The binder covered a surface of helices, strands and connecting loops on a type II toxin-antitoxin system HigB family toxin from a Poribacteria bacterium. All structures and binding outcomes described here were predicted in silico, and none was measured.

Target sequence (possibly one domain of the protein): MRIDRENELAKFAERHPNTRASLNHWAQLMREGSFKSIIELREAFGRVAPVKVRPKRFNRDSITLTVFNISGNDARLIAVVHYAKQVVIIDQVLTHDEYDTGNWRK

Starting antibody Fv: VH: QVQLVESGPGLVQPSQSLSITCTVSGFSSTDYEDHWVRQSPGKGLEWLGVIWADGEIYYNAAFISRLSITKDNSKSQVFFKMNSLQPNDTAVYYCDRTSALNPQFTYWGQGTLVTVSA VL: DVLMTQSPLSLPVSLGDQASISCRSSQTLLARNGDNELEWYLQKPGQSPKLLIYKASNRAYGVPDRFSGSGSGTDFTLKISRVEAEDLGVYYCFQDLHFPLTFGGGTKLEIK

Folding the sequences together gives this model.
Amino acid sequence: MRIDRENELAKFAERHPNTRASLNHWAQLMREGSFKSIIELREAFGRVAPVKVRPKRFNRDSITLTVFNISGNDARLIAVVHYAKQVVIIDQVLTHDEYDTGNWRK
Amino acid sequence: QVQLVESGPGLVQPSQSLSITCTVSGFSSTDYEDHWVRQSPGKGLEWLGVIWADGEIYYNAAFISRLSITKDNSKSQVFFKMNSLQPNDTAVYYCDRTSALNPQFTYWGQGTLVTVSA
Amino acid sequence: DVLMTQSPLSLPVSLGDQASISCRSSQTLLARNGDNELEWYLQKPGQSPKLLIYKASNRAYGVPDRFSGSGSGTDFTLKISRVEAEDLGVYYCFQDLHFPLTFGGGTKLEIK
Repeated sequence: MRIDRENELAKFAERHPNTRASLNHWAQLMREGSFKSIIELREAFGRVAPVKVRPKRFNRDSITLTVFNISGNDARLIAVVHYAKQVVIIDQVLTHDEYDTGNWRK
Repeated sequence: QVQLVESGPGLVQPSQSLSITCTVSGFSSTDYEDHWVRQSPGKGLEWLGVIWADGEIYYNAAFISRLSITKDNSKSQVFFKMNSLQPNDTAVYYCDRTSALNPQFTYWGQGTLVTVSA
Repeated sequence: DVLMTQSPLSLPVSLGDQASISCRSSQTLLARNGDNELEWYLQKPGQSPKLLIYKASNRAYGVPDRFSGSGSGTDFTLKISRVEAEDLGVYYCFQDLHFPLTFGGGTKLEIK
């Protein structure tokens, strides 16, 4: 799949260098794969969480964000996955504590 | 602390529908999945299906023609409906909640016994 | 569907014995990320199943270190180094990679 906003991974890895290898591995698996559903993502990445939200940054439109665990619990990668177009758009990469605030849904 | 409570009819007549409500409390994460599992003497543990937090569903193909899973997030409830019950559908029915962070079946309900009369 | 085959079906033991339970899957449980999506559960009479081991070899919180899991791909083993009375019950392996998710048939650990 093609990855848009991939630079967000590098920005997070500068702030959290221990996540760099796991983020690079995630990106490699994503580029090499052709995932057609959450079922196929799970076979590659383990459990992933689709969450329906209406955030301000998407003009309160209903959108499904897909949450990936990175480095166990060190980071959460939040993306929009367009299965038909085979595009993944990086929304945010967050620490566990930032994720638990819930602000990424608003 | 997380609790799941199944509420079901107990006894069901053949060819009738089964409805079970799972009520979840003490769980605050939004990246959860709700699973349904049953246990019978003849077939052991059988996974029936899952509903994700976004409302996406996957049914076990053996049950897809007669199974419906829905939810009401405002009430923290998950609904299980199965049509056309037969005596071999007699089992203890469980709801289970998992998350991407904690993907294992750590949170089981107590189960509800459903008996389909012969 | 992934078939999960457990062996033995019944395992009679004396307290203090070592016990070993086998689980074999009809398809690999090794995900592309390197994790084996194999779990072990213990069900005691009148209770819901309780998680013991996840990702083939990791003990769940509060599980004693006499429990250990091993294996990869299609062949997995649960070992109990010194069986205690609280360990008696039915052990299930479970795969969490391929839909539909499937359980093994169970292994009853019981007193000789």

Binder residues are marked HC (heavy chain) or LC (light chain) and numbered sequentially along each chain. Unmarked residues belong to the target. Each variant was compared with the parent sequence, the best design up to that point.

## Variant 1: CDR-L3

LC Leu97Tyr with LC His98Tyr sharply diminished predicted affinity, and the parent was kept. LC Leu97 had rested against helical Glu43, and LC His98 had hydrogen-bonded to it. The variant could not be placed reliably on the target. Adjacent tyrosines may have been too bulky here.

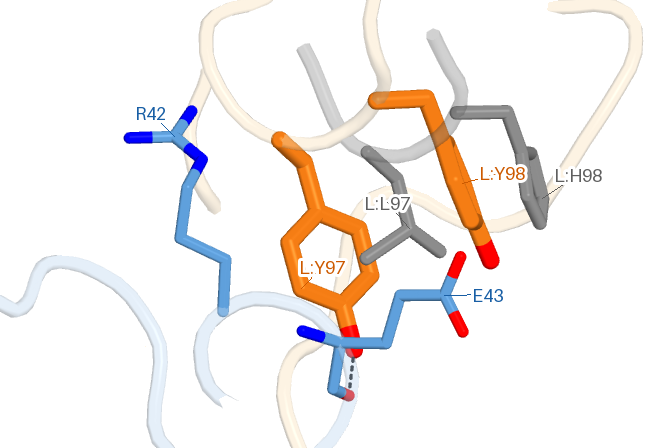
LC Leu97Tyr and LC His98Tyr near Arg42 and Glu43, with old side chains gray, new ones orange and target residues blue. Only one of the repeated predictions is pictured each time, with dashes for its possible hydrogen bonds; the description keeps to bonds found in a majority of the models.

## Variant 2: CDR-H1 and CDR-L3

Compared with the parent, the binder carrying HC Thr30Asp and LC Phe99Leu showed essentially no change in predicted affinity and was not adopted. HC Asp30 replaced a hydrogen bond to Arg105 with a salt bridge. The smaller LC Leu99 kept contact with Ile39 but no longer reached Arg42, which also lost its salt bridge to HC Glu33. Gains and losses may have cancelled.

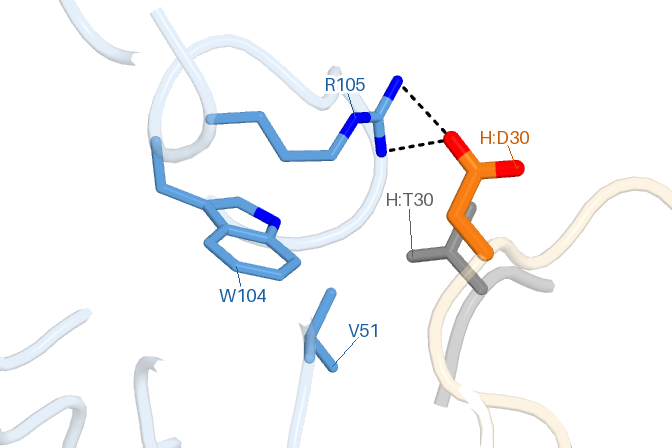
HC Thr30Asp with Val51, Trp104 and Arg105.

## Variant 3: CDR-H1 and CDR-L3

For the HC Glu33Gln, LC Phe99Leu variant, the interface was predicted to bind far worse, and the parent stood. HC Glu33 had formed salt bridges with Arg42 and Arg47, which neutral glutamine cannot do, and no dependable binding mode emerged. Because LC Phe99Leu had been tolerated in variant 2, the lost charge was the likelier cause, although the accompanying mutation differed.

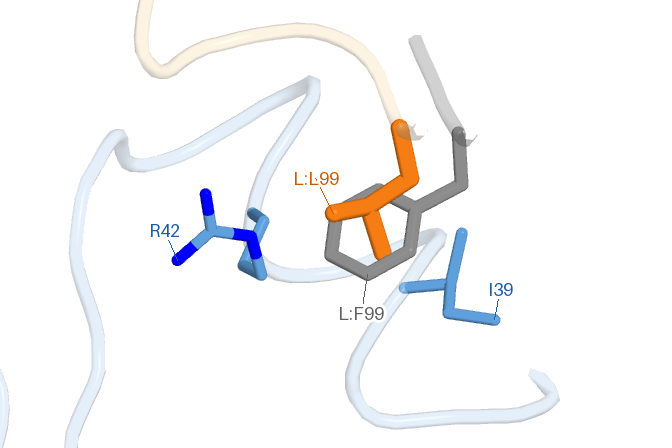
LC Phe99Leu with Ile39 and Arg42.

## Variant 4: CDR-H2

With HC Asp54Asn and HC Tyr58Leu in place, predicted engagement of the target improved, and this became the parent sequence. HC Asn54 preserved the backbone hydrogen bond to Pro50 and the packing along Pro50, Val51, Lys52 and Thr64. It added a hydrogen bond to Thr64, possibly because an amide can donate as well as accept. HC Leu58 met Ile39 as the tyrosine had, while HC Leu101 gained contacts with Phe68 and Asn69. Neither mutation was tested alone.

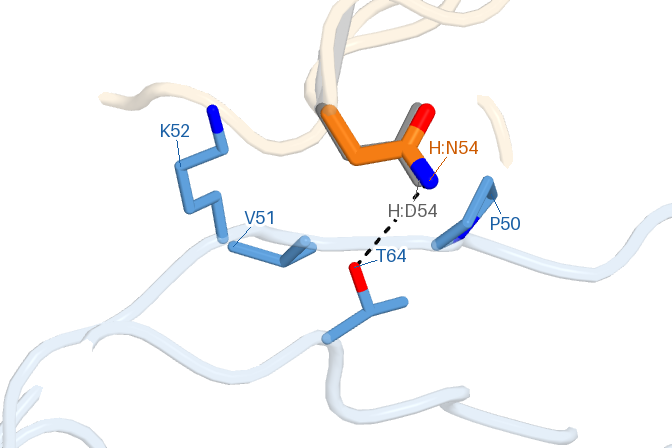
HC Asp54Asn with Pro50, Val51, Lys52 and Thr64.

## Variant 5: CDR-H3 and CDR-L1

Predicted affinity fell steeply with HC Thr98Gln and LC Ala31Tyr, and the pair was dropped. HC Gln98 still hydrogen-bonded to Arg47 but lost the threonine's packing against it. LC Tyr31 lay against Gly46, which the alanine had only grazed, and neighbouring LC Arg32 and LC Asn33 lost their backbone hydrogen bonds to Ala44. The ring may have displaced CDR-L1, a cost that a new HC Glu33 salt bridge to Arg47 did not offset.

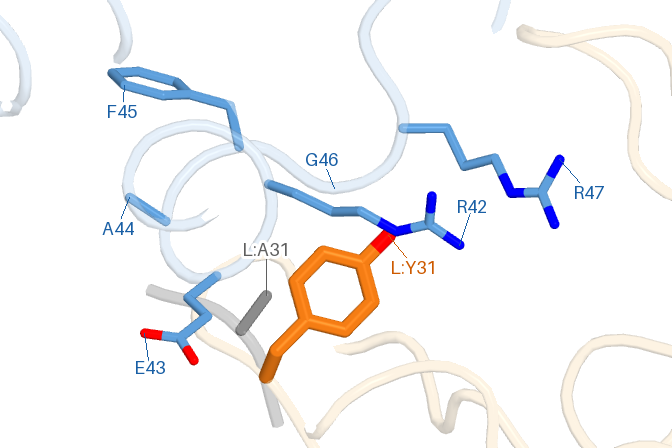
LC Ala31Tyr beside the segment from Arg42 to Arg47.

## Variant 6: CDR-H2 and CDR-L1

Relative to the parent, the binder with HC Trp52Lys and LC Arg32Phe showed a large predicted loss of affinity and was discarded. HC Trp52 had covered Ile38 and Pro50, while LC Arg32 had made backbone hydrogen bonds to Glu43 and Ala44. The modelled complex was too uncertain to assign new contacts. Lysine plausibly suited a nonpolar patch near Arg42 poorly, but either mutation could have contributed.

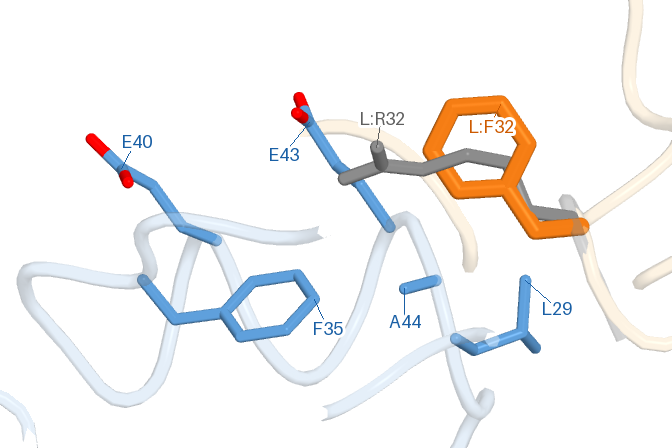
LC Arg32Phe, laid onto the earlier design's pose, with Leu29, Phe35, Glu40, Glu43 and Ala44.

## Variant 7: CDR-H3 and CDR-L3

The HC Asn102Phe, LC Phe99Pro variant was predicted to bind much worse, leaving the parent unchanged. HC Asn102 had only brushed Asn69 and Asn73, whereas LC Phe99 had lain across Ile39 and Arg42. No credible placement was found for the variant. Proline may have removed that packing and distorted CDR-L3, or the new ring may have crowded CDR-H3.

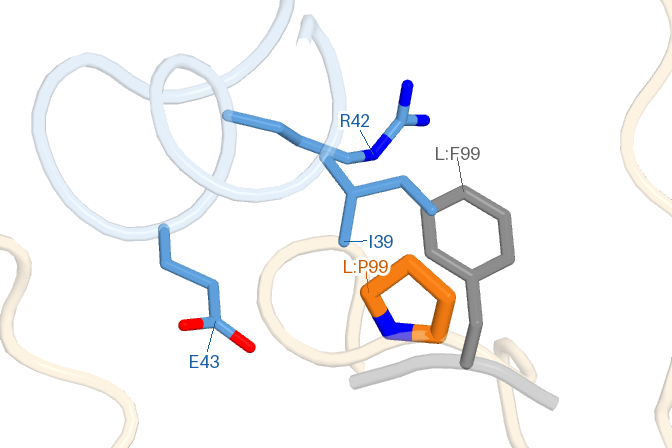
LC Phe99Pro with Ile39, Arg42 and Glu43.

## Variant 8: CDR-H1 and CDR-H2

With HC Thr30Val and HC Trp52Leu, the target was engaged better in the prediction, and both mutations were carried forward. HC Val30 gave up the hydrogen bond to Arg105 but still packed against it. HC Leu52 covered Ile38 and Pro50 as tryptophan had, suggesting that a smaller nonpolar side chain sufficed. HC Leu58 now reached Ile38, and the HC Ala100 backbone bonded to Arg47, although HC Asp31 lost its hydrogen bond to Tyr99. The shares of the two mutations were unresolved.

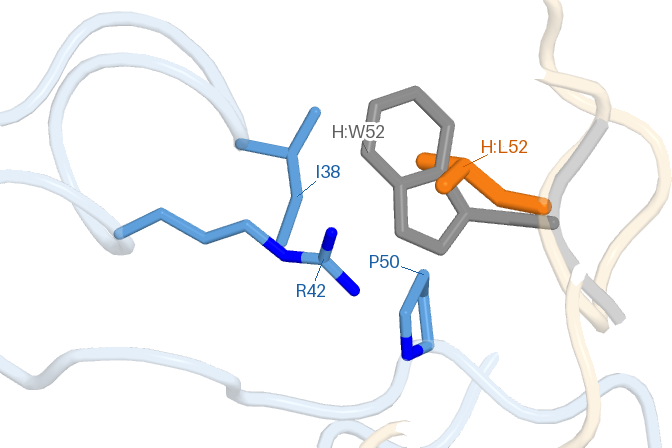
HC Trp52Leu with Ile38, Arg42 and Pro50.

## Variant 9: CDR-H1, CDR-H3 and CDR-L1

The combination of HC Tyr32Asp, HC Phe105Asp, LC Asp35Glu and LC Glu37Met improved predicted affinity and became the parent sequence. LC Met37 extended the glutamate's contact with Gly46 to Arg47, and LC Glu35 came just within reach of Phe45. Neither HC position touched the target consistently, before or after. Elsewhere, HC Val30 gained Val51 and HC Pro103 lost its packing against Arg47. Added negative charge may have complemented this arginine-rich surface, but the contacts explained the gain only partly.

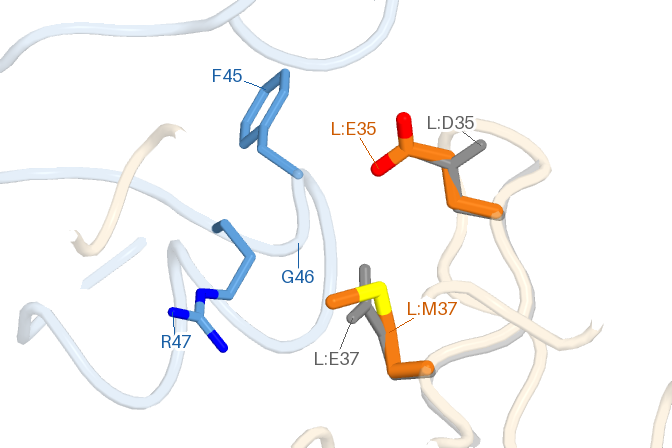
LC Glu37Met and LC Asp35Glu with Phe45, Gly46 and Arg47.

## Variant 10: CDR-H1 and CDR-L1

Against the parent, the binder carrying HC Val30Asp and LC Asn33Thr showed about the same predicted affinity and was not retained. HC Asp30 exchanged packing against Val51 and Trp104 for a salt bridge to Arg105. LC Thr33 stayed against Phe45 but lost the hydrogen bonds to the Ala44 and Phe45 backbone, while the LC Phe99 backbone gained one to Glu43. As in variant 2, aspartate at HC position 30 came with no net benefit.

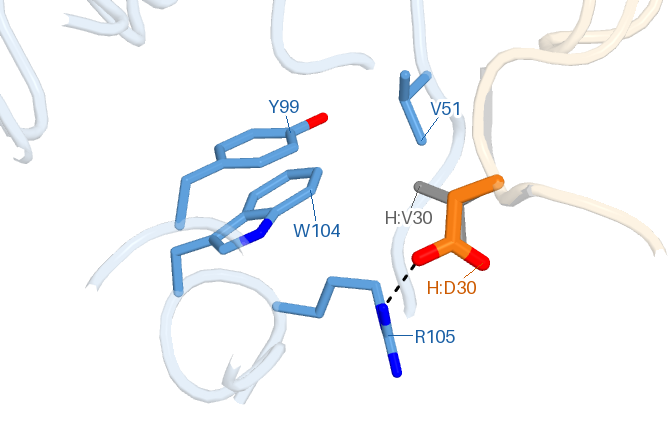
HC Val30Asp with Val51, Tyr99, Trp104 and Arg105.

## Variant 11: CDR-H3

For HC Ala100Asp with HC Leu101Trp, modelled binding was far worse, and the parent remained. HC Asp100 formed a salt bridge with Arg76 but lost the backbone bond to Arg47. HC Trp101 kept Arg76 and Tyr99 and reached His96, abandoning the leucine's contacts with Ala49, Val67 and Asn69. Arg47 also lost its bonds to HC Thr98, HC Ser99 and LC Glu39, though it gained a salt bridge to HC Glu33. The larger side chains appeared to have unseated the loop.

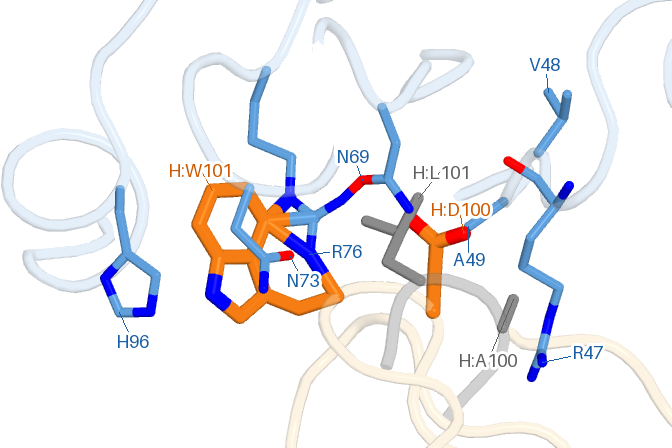
HC Leu101Trp and HC Ala100Asp with Arg47, Val48, Ala49, Asn69, Asn73, Arg76 and His96.

## Variant 12: CDR-H1, CDR-H3, CDR-L1 and CDR-L3

With HC Asp31Glu, HC Pro103His, LC Asn33Gln and LC Leu97Pro in place, predicted engagement was worse, and none was kept. The longer HC Glu31 hydrogen-bonded to Tyr99, and HC His103 made firmer contact with Arg47. However, LC Gln33 lost the bond to the Phe45 backbone, LC Pro97 largely withdrew from Glu43, and HC Ala100 lost its backbone bond to Arg47. No single loss could be held responsible.

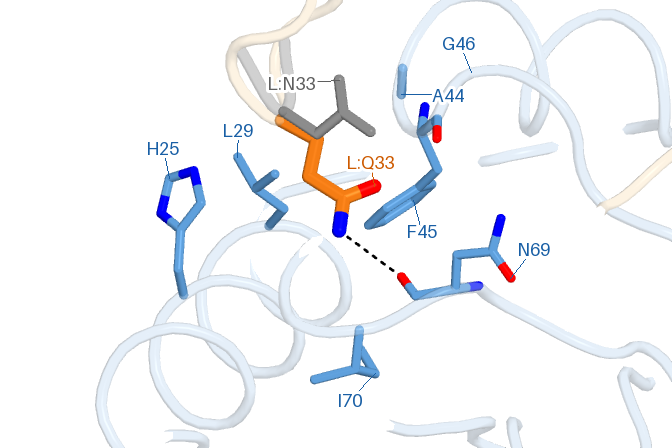
LC Asn33Gln with His25, Leu29, Ala44, Phe45, Gly46, Asn69 and Ile70.

## Variant 13: CDR-H3

Predicted affinity diminished with HC Leu101Tyr and HC Pro103Asp, so the parent was kept. HC Tyr101 retained Ala49, Val67 and Arg76, reached Phe68 and hydrogen-bonded to the Val67 backbone, but lost Tyr99 and the backbone bond to Asn69. HC Asp103, like the proline, merely skimmed Arg47 and formed no salt bridge. Arg47 lost contacts with HC Ala100 and LC Met37, suggesting that the loop fitted less well.

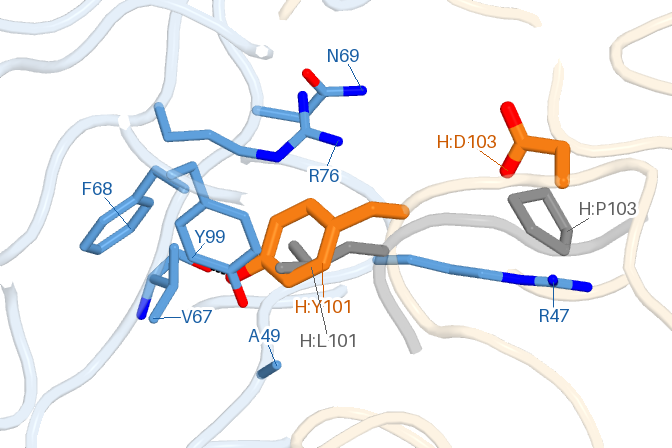
HC Leu101Tyr and HC Pro103Asp with Arg47, Ala49, Val67, Phe68, Asn69, Arg76 and Tyr99.

## Variant 14: CDR-H1 and CDR-H3

Compared with the parent, the binder bearing HC Glu33Met, HC Ser99Met, HC Ala100Ile and HC Leu101Ala showed a large loss of predicted affinity and was set aside. HC Met33 could not keep the salt bridge to Arg42, echoing the charge loss in variant 3. HC Met99 preserved the backbone bond to Arg47, but HC Thr98 and HC Ile100 lacked the parent's hydrogen bonds to it. HC Ile100 took over Val67 and Asn69 from the shortened HC Ala101, so nonpolar contact was redistributed while polar anchors were lost.

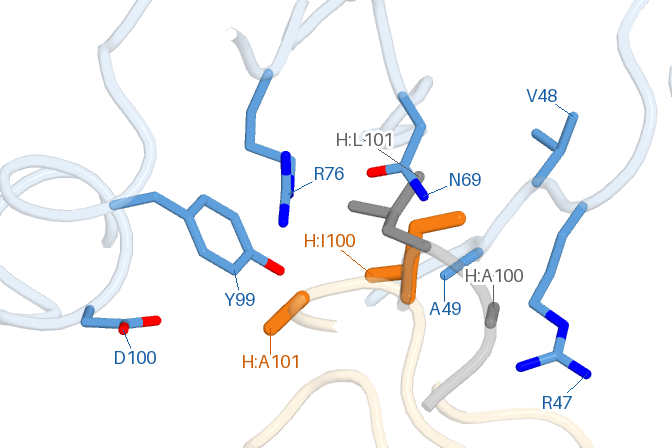
HC Ala100Ile and HC Leu101Ala, with the old binder laid onto the new pose, near Arg47, Val48, Ala49, Asn69, Arg76, Tyr99 and Asp100.

## Variant 15: CDR-H3 and CDR-L2

The HC Ser99Asn, LC Lys55Tyr variant was predicted to bind about as well as the parent, which stayed in place. HC Asn99 kept the bond to Arg47, consistent with its being made by the backbone. LC Lys55 had scarcely touched Asn69, whereas LC Tyr55 packed against Arg47, as did HC Pro103. These gains may have balanced the loss of hydrogen bonds from HC Thr98 and HC Ala100 to Arg47.

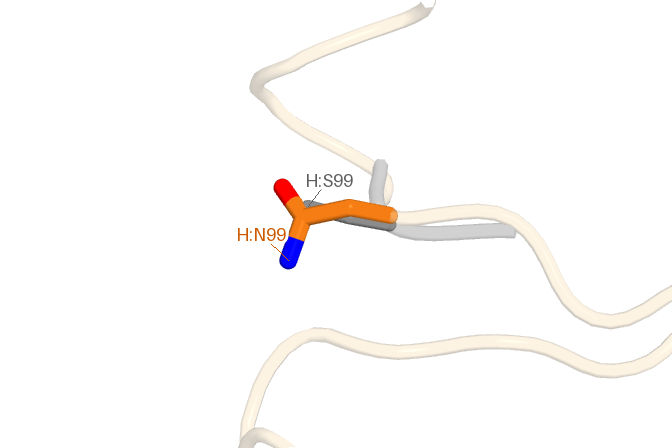
HC Ser99Asn, with no target residue close enough to be drawn.

## Variant 16: CDR-H1, CDR-H2, CDR-H3 and CDR-L1

With HC Val30Leu, HC Leu52Ile, HC Leu101Gln and LC Arg32Trp, the target was predicted to be engaged worse, and the mutations were not adopted. HC Leu30 lost Trp104 and Arg105, and HC Ile52 lost Ile38. HC Gln101 traded much of the leucine's packing for hydrogen bonds to Arg47, Val67 and Arg76. LC Trp32 left Ala44 to lie against His25, Trp26, Leu29, Phe45 and Ile70. The binder shifted and HC Asn54 lost its bonds to Pro50 and Thr64, so the new contacts seemed to come at the expense of CDR-H2.

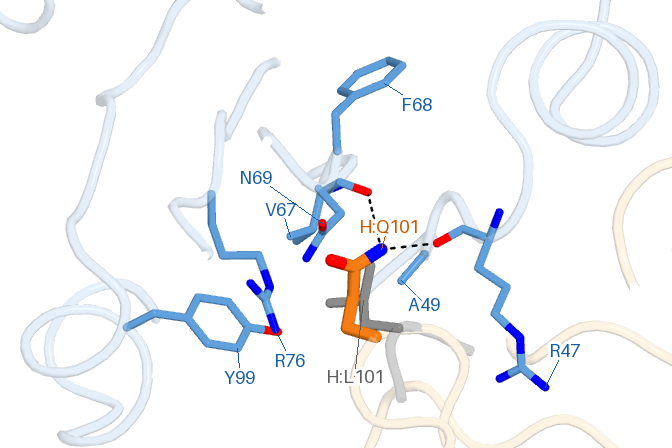
HC Leu101Gln with Arg47, Ala49, Val67, Phe68, Asn69, Arg76 and Tyr99.

## Final design and target preferences

Variant 9 was the best design overall, with a confidently modelled interface and far better predicted binding than the start. It carried Thr30Val, Tyr32Asp, Trp52Leu, Asp54Asn, Tyr58Leu and Phe105Asp in HC, and Asp35Glu and Glu37Met in LC.

Final sequence: VH: QVQLVESGPGLVQPSQSLSITCTVSGFSSVDDEDHWVRQSPGKGLEWLGVILANGEILYNAAFISRLSITKDNSKSQVFFKMNSLQPNDTAVYYCDRTSALNPQDTYWGQGTLVTVSA VL: DVLMTQSPLSLPVSLGDQASISCRSSQTLLARNGENMLEWYLQKPGQSPKLLIYKASNRAYGVPDRFSGSGSGTDFTLKISRVEAEDLGVYYCFQDLHFPLTFGGGTKLEIK

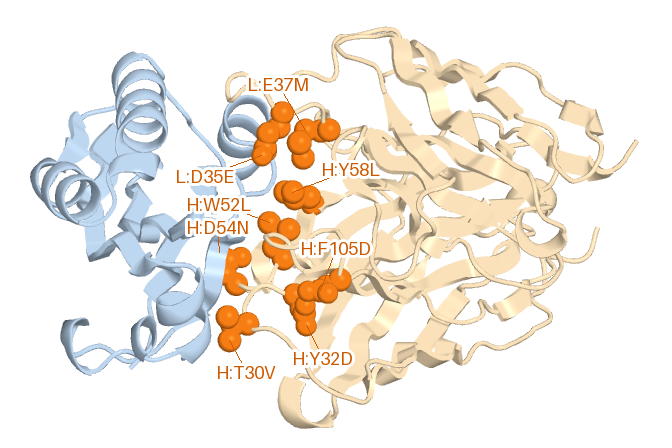
The whole final complex, with the target pale blue, the binder pale orange and side chains that differ from the start as orange spheres.

The predictions favored acidic partners for the central arginines: HC Glu33 for Arg42, and LC Glu39 and LC Asp96 for Arg47. Arg47 was also held by hydrogen bonds from HC Thr98 and the backbone of HC Ser99 and HC Ala100, with LC Met37 packed alongside. Asparagine suited HC position 54, bonding to Pro50 and Thr64. LC Arg32 and LC Asn33 held the backbone at Ala44 and Phe45, although threonine was tolerated at LC position 33.

Around this polar core, the predictions favored moderately sized nonpolar side chains: HC Val30 against Val51, Trp104 and Arg105, HC Leu52 against Ile38 and Pro50, HC Leu58 against Ile39, and HC Leu101 against Ala49, Val67, Arg76 and Tyr99. LC Leu97 and LC Phe99 covered Glu43, Ile39 and Arg42.

Because mutations were always combined, the features to avoid were inferred from groups. Predicted binding fell in every variant that neutralized HC Glu33, enlarged HC Ala100, replaced HC Leu101, placed an aromatic ring at LC position 31 or 32, or put proline or tyrosine into CDR-L3. New salt bridges to Arg105 or Arg76 came with no net predicted gain.